User: The target is a tetratricopeptide repeat-containing protein.

Target sequence: MPGLNPLIISKINEANNLYKDGDIDGAVKSYITILDELDEAPGGRYKSTEARLIVMSLYKIYFSREDFLLAKKWAEEAFKFDVPERATSELINLGAAHLKLGEFNEAYECFLKAYEKGNQRAFREEDPVNRHGFNRHLRVI

Starting minibinder: MEETIKMLKKMSDDEIKKYLEKLAKAAKSDPAALTELHEVVFILLLSKNSSYKDIAFQFMREHRGL

In silico complex, binder last:
């Protein structure tokens, strides 16, 4: 992927492995450490594609742990990045957090905006680009 | 929400569409109807059933601002 730093990606992969191995707290600490490093780079974290990937990973972790207030926080953080015009993940993630918190009006607006941007693509069970599908996040019932 | 899922599973697609339209009319003046409307829409979106998703998408296109 053009523009990605191999050393940072290696650290992200190590954090991903901690998560896969069940060391959730370790994975989160590693992600935060990487974000702190990226804050020191010119332009700070919001100019970093690696930081955007980490923010989305932190959202996923907190959502899967049913910590929906923190999931909402990290879903909101994703909006601070320059995102691709066609991207709908930020809206789906925030809407999902709202839904789990019982904030139904807010969830509906997020999902409606996501549909306006991406139609059925925004709500696919699997997203080939970021591996986050709508049903994968919300498939509980 | 579990009771709403059970109710929807007993309904045909046409019955679900009619129910959504009934809720949409009531929601203009009744906040409880709006809450139930959102719940039904979210259940349809969360379903693996592609016809449920299509019902939800069509409803959202036709009823912006709910």
């Amino acid at each position: 992927m053009p523009g990605l730093n191999p050393l940072i990606i290696s650290k992200i992969n190590e954090a991903n492995n901690l998560y896969k191995d069940g060391d959730i707290d370790g994975a989160v600490k590693s992600y935060i450490t990487i974000l702190d490093e990226l804050d020191e780079a010119p332009g700070g974290r919001y100019k970093s594609t690696e930081a955007r990937l980490i923010v989305m990973s932190l959202y996923k972790i907190y959502f899967s742990r049913e910590d929906f207030l923190l999931a909402k926080k990290w879903a909101e953080e994703a909006f601070k990045f320059d995102v691709p015009e066609r991207a709908t993940s930020e809206l789906i993630n925030l809407g999902a957090a709202h839904l789990k918190l019982g904030e139904f009006n807010e969830a509906y607006e997020c999902f409606l905006k996501a549909y306006e941007k991406g139609n059925q693509r925004a709500f696919r069970e699997e997203d080939p680009v970021n591996r986050h599908g709508f049903n994968r996040h919300l498939r509980v019932i | 929400m579990e009771e709403t899922i059970k109710m929807l599973k007993k309904m045909s697609d046409d019955e679900i569409k009619k129910y959504l339209e009934k809720l949409a009319k009531a929601a203009k003046s009744d906040p409880a109807a709006l809450t139930e409307l959102h719940e039904v829409v979210f259940i349809l979106l969360l379903s693996k059933n592609s016809s449920y998703k299509d019902i939800a998408f069509q409803f959202m296109r036709e009823h912006r601002g709910l």

Expert: All structures and binding effects discussed here are computed, not measured in a laboratory.

User: Does mutating the binder with L46F and M60V favour binding or disfavour it?

Expert: The predictions strongly disfavour it. Leu46 originally rests against target Phe134 and Leu138, and Met60 against target Tyr108, Phe111 and Leu112. The variant has no reliable pose; phenylalanine may crowd its site, or valine fall short.

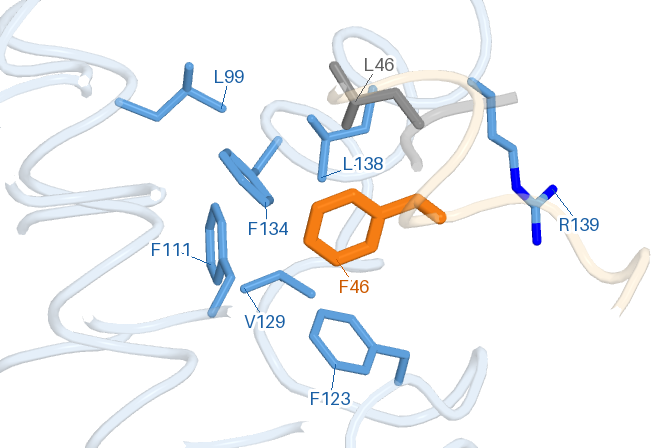
L46F near target Phe134 and Leu138, with the old side chain gray, the new one orange and target residues blue. Each close-up shows one of several predicted models, with close polar atoms joined by dashes; the text follows the consensus of the predictions, so the two can differ.

User: Would L45F with F57Y make a stronger or weaker candidate?

Expert: Weaker, by prediction. Leu45 meets target Phe111, Phe123 and Phe134, while Phe57 meets target Tyr115, Gln120 and Phe123. An extra ring at 45 may fit poorly, but the new contacts are uncertain.

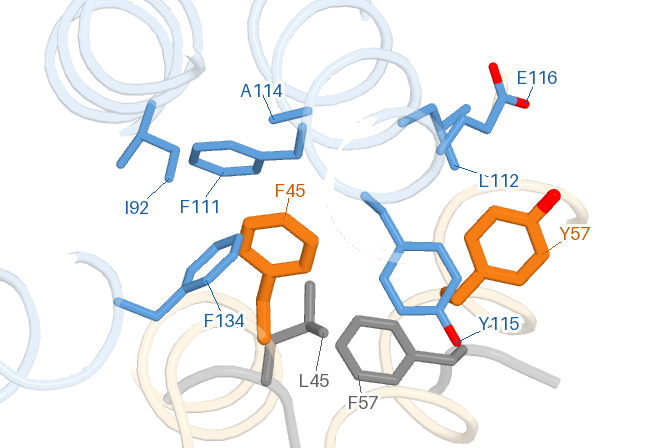
L45F and F57Y near target Phe111, Tyr115 and Phe134.

User: Does the H63F, L66F variant lose or gain affinity?

Expert: It loses predicted affinity. In the binder's tail, His63 grazes target Tyr108 and Leu66 lies against it. The variant cannot be placed confidently, leaving the cause unclear.

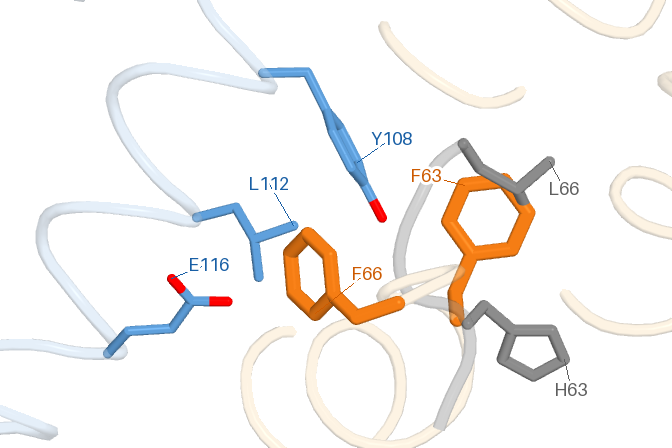
H63F and L66F overlaid on the earlier pose, near target Tyr108 and Leu112.

User: Is V41I an upgrade?

Expert: No, a predicted downgrade. Val41, on binder helix 3, presses against target Tyr108. There may be no room for another carbon, though no dependable pose confirms this.

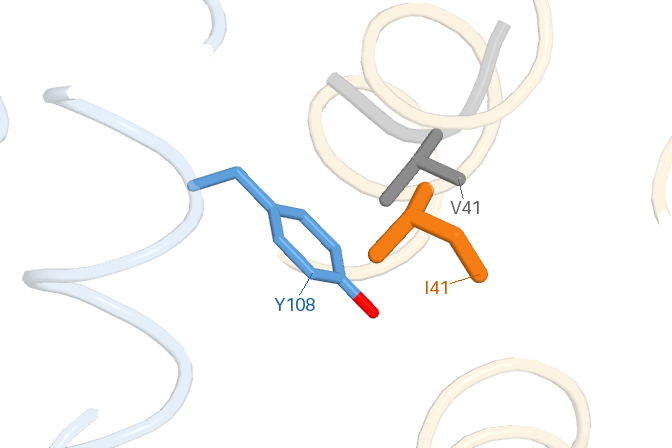
V41I beside target Tyr108.

User: Do L45N and L46K favour binding or disfavour it?

Expert: They heavily disfavour it in the model. Both leucines cover hydrophobic target residues, including Phe134. The new pose is uncertain, but polar and charged groups probably shed water there with little compensation.

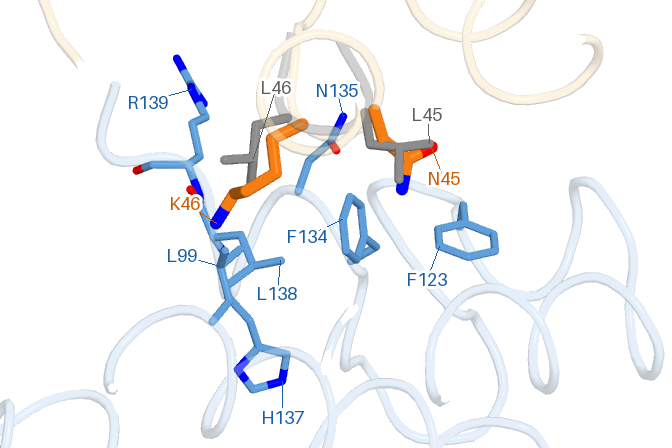
L45N and L46K overlaid on the earlier pose, near target Phe123, Phe134 and Leu138.

User: Would L34K be a stronger or weaker candidate?

Expert: Stronger, by prediction, and it becomes the running best. Either residue at this helix 3 position only brushes target Asn105, so local contacts don't explain the gain. Elsewhere, binder His63 adds a backbone hydrogen bond to target Tyr108.

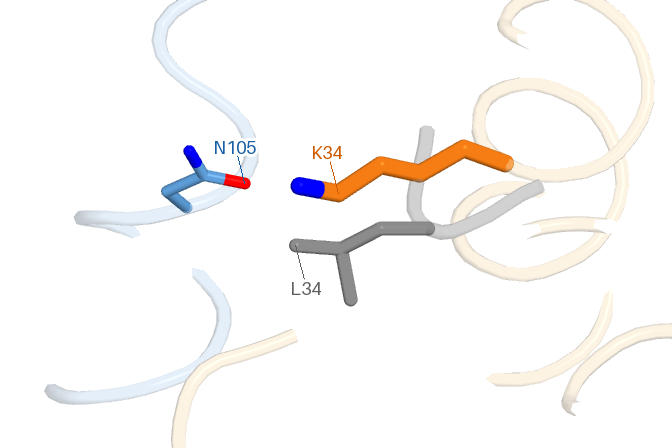
L34K beside target Asn105.

User: Does L45M with G65A lose or gain affinity relative to the running best?

Expert: It loses modelled affinity. Met45 keeps leucine's contacts with target Phe111 and Phe123 but drops Tyr115, while Ala65 loses glycine's faint touch on target Tyr108. Either a changed fit or a stiffer tail could be responsible.

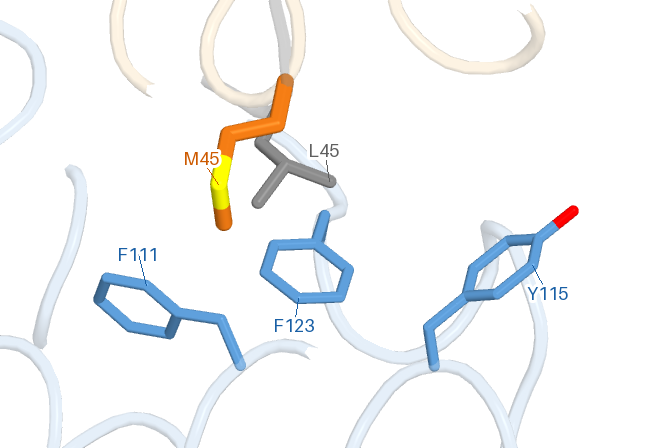
L45M among target Phe111, Tyr115 and Phe123.

User: Is R64G an upgrade?

Expert: No, a computed downgrade. Arg64 leans on target Leu112 and forms a salt bridge with target Glu116; glycine instead hydrogen-bonds through its backbone to target Tyr108. Despite gains elsewhere, binder Met60, His63 and Leu66 each lose an interaction, suggesting that glycine unsettles the tail.

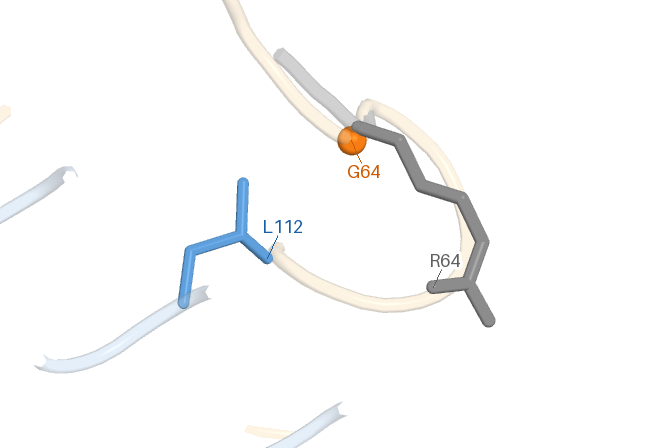
R64G near target Leu112, with the old binder overlaid on the new pose.

User: Do Y19E and F42L favour binding or disfavour it?

Expert: They greatly favour predicted binding, and both carry forward. Leu42 retains phenylalanine's contacts with target Phe104, Ala107, Tyr108 and Phe111, but releases Leu99, which binder Met1 picks up. Position 19, on helix 2, makes no lasting target contact either way. The smaller leucine may seat helix 3 better, though neither mutation is tested alone.

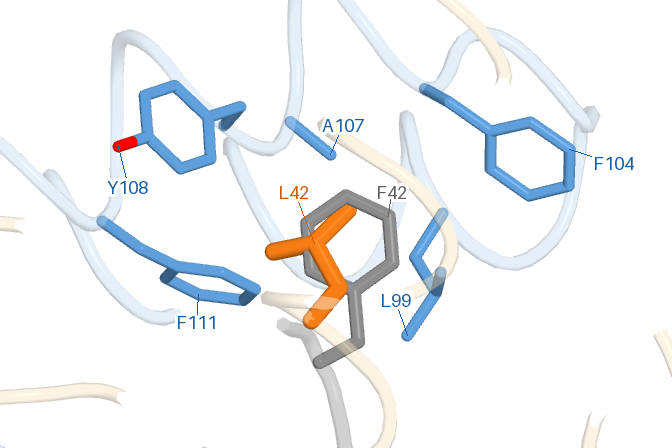
F42L among target Leu99, Phe104, Tyr108 and Phe111.

User: Would Y52H with R64Q be stronger or weaker?

Expert: Neither; it is predicted to be equivalent, so the running best stands. His52 loses tyrosine's contact with target Ile141, and Gln64 loses the salt bridge to target Glu116. New packing, including binder Met60 against target Tyr115, may compensate.

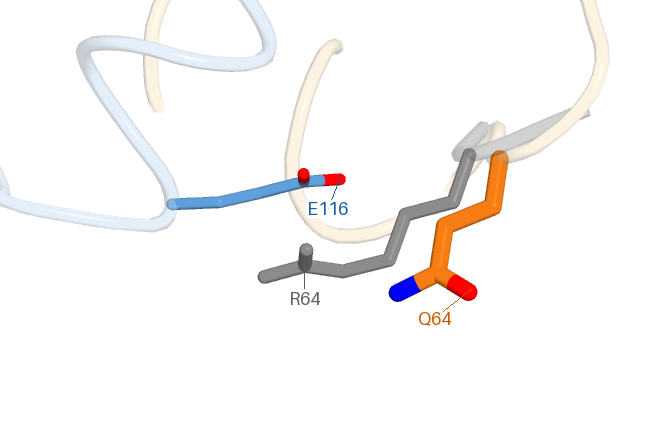
R64Q near target Glu116.

User: Does L45V lose or gain affinity?

Expert: Neither gain nor loss is predicted, and Leu45 stays. Valine keeps target Phe123 but no longer reaches Phe111, so a shorter hydrophobic side chain seems tolerable.

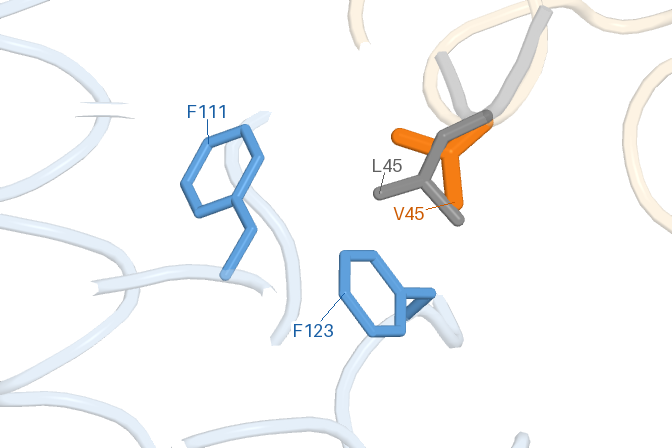
L45V beside target Phe111 and Phe123.

User: Is E39D with L46K an upgrade?

Expert: No, a large predicted downgrade. Glu39 lies against target Phe104 and Leu46 against target Leu138; their replacements cannot be placed reliably. Both Lys46 variants fare badly, suggesting that charge is unwelcome there, though each carries a second mutation.

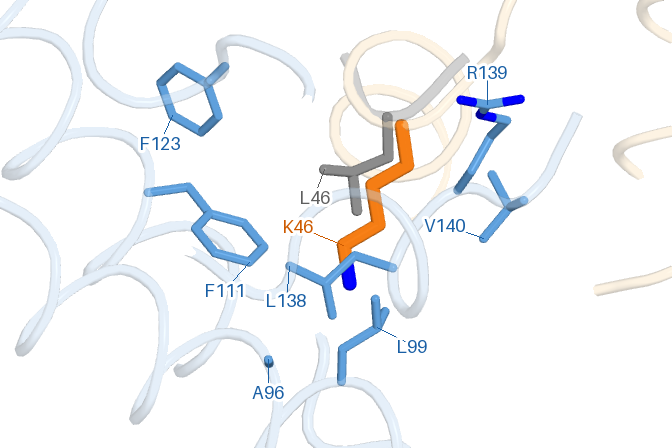
L46K overlaid on the earlier pose, near target Leu99, Phe111 and Leu138.

User: Do L46Q and F57Y favour binding or disfavour it?

Expert: They sharply disfavour modelled binding. The binder shifts: Gln46 trades target Leu138 for Leu99, and Tyr57 keeps target Tyr115 but loses Gln120 and Phe123. Binder Met1, Ile5 and Ile43 all release target Val140. A polar amide in hydrophobic surroundings is a plausible cause.

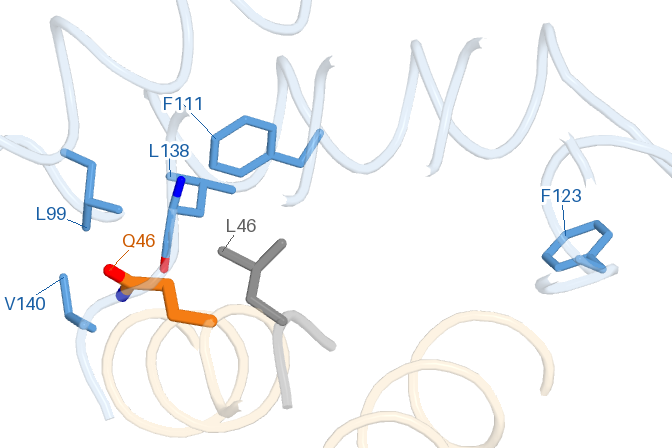
L46Q near target Leu99, Leu138 and Val140.

User: Would K48R with R64P be stronger or weaker?

Expert: Neither; they are computed to be equivalent to the running best and are left out. Like lysine, Arg48 rests against target Arg139, now with the positive charges close together. Pro64 gives up the salt bridge to target Glu116, which again looks dispensable.

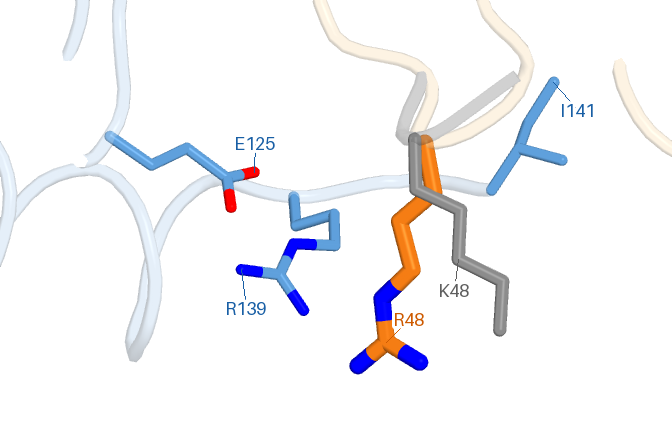
K48R near target Glu125, Arg139 and Ile141.

User: Does T35S with F57Y lose or gain affinity?

Expert: Predicted affinity is about the same, so neither is kept. Ser35 loses threonine's packing on target Phe104 and hydrogen bond to target Asn105. Tyr57 preserves the contacts with target Tyr115, Gln120 and Phe123, hinting that L45F and L46Q drive the earlier losses involving F57Y.

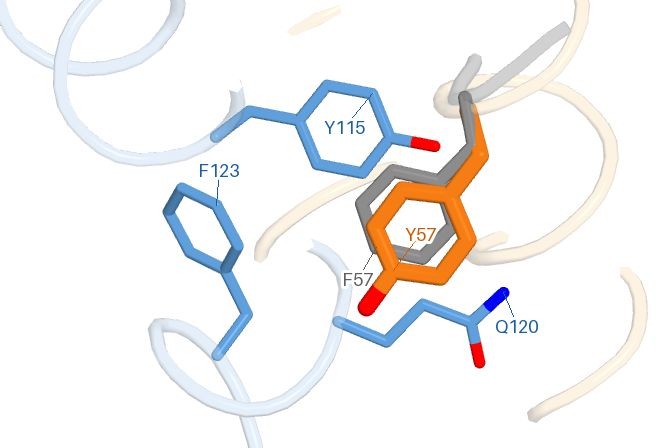
F57Y among target Tyr115, Gln120 and Phe123.

User: Is L42A with L46M an upgrade?

Expert: Yes, a predicted upgrade, and the new running best. Ala42 gives up target Phe104, Ala107 and Tyr108, keeps Phe111 and adds Leu99. Met46 leaves target Leu138 to reach Leu99, Phe111, Phe123 and Val140, and its backbone hydrogen-bonds to that of target Val140. Alanine may make room for the flexible methionine, but their effects cannot be separated.

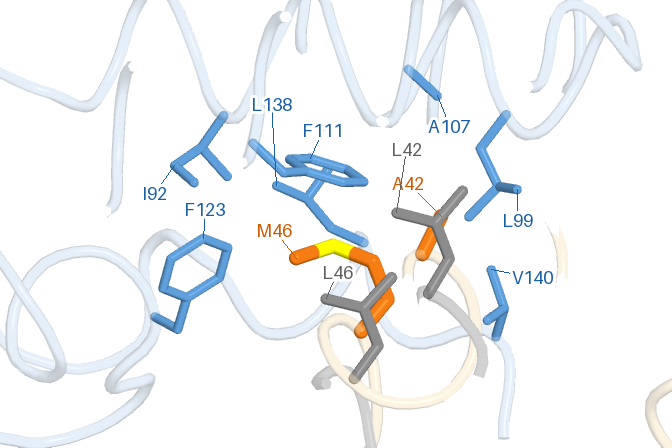
L42A and L46M among target Leu99, Phe111, Phe123 and Val140.

User: Do S47D and R64D favour binding or disfavour it?

Expert: Neither, by prediction, so the running best stands. Asp47 loses serine's glancing contact with target Ile141, and position 64 has no stable partner before or after. Binder Ile5 and Leu8 also release target Ile141, at no apparent cost.

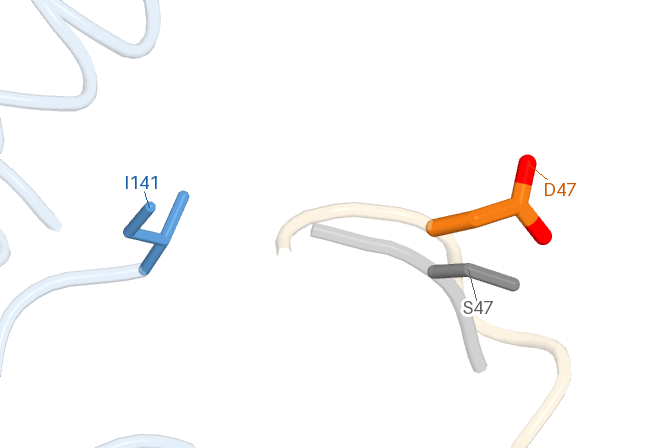
S47D near target Ile141.

User: Which design is best overall?

Expert: The one carrying Y19E, L34K, F42A and L46M, predicted to be a far better candidate than the starting design.

Final sequence: MEETIKMLKKMSDDEIKKELEKLAKAAKSDPAAKTELHEVVAILLMSKNSSYKDIAFQFMREHRGL

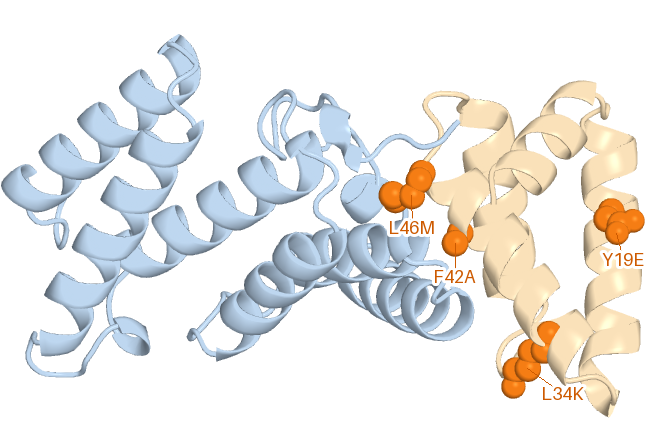
The final complex, with the target pale blue, the binder pale orange and side chains that differ from the start as orange spheres.

User: What does this target want from a binder?

Expert: The predictions favour well-fitted hydrophobic side chains on binder helix 3, facing target Leu99, Tyr108, Phe111 and Phe123: valine at 41, leucine or valine at 45, and a small alanine at 42 paired with methionine at 46. On helix 4, they favour phenylalanine or tyrosine at 57, which joins binder Met60 and Arg61 around target Tyr115. Binder Thr35 and His38 add hydrogen bonds to target Asn105, though the first seems optional.

The predictions argue against polar or charged residues at binder positions 45 and 46, aromatic rings there, and extra bulk at 41, although most of that evidence comes from paired mutations. Binder loop positions 47, 48 and 64 are more forgiving, but glycine at 64 and paired phenylalanines at 63 and 66 are expected to weaken binding.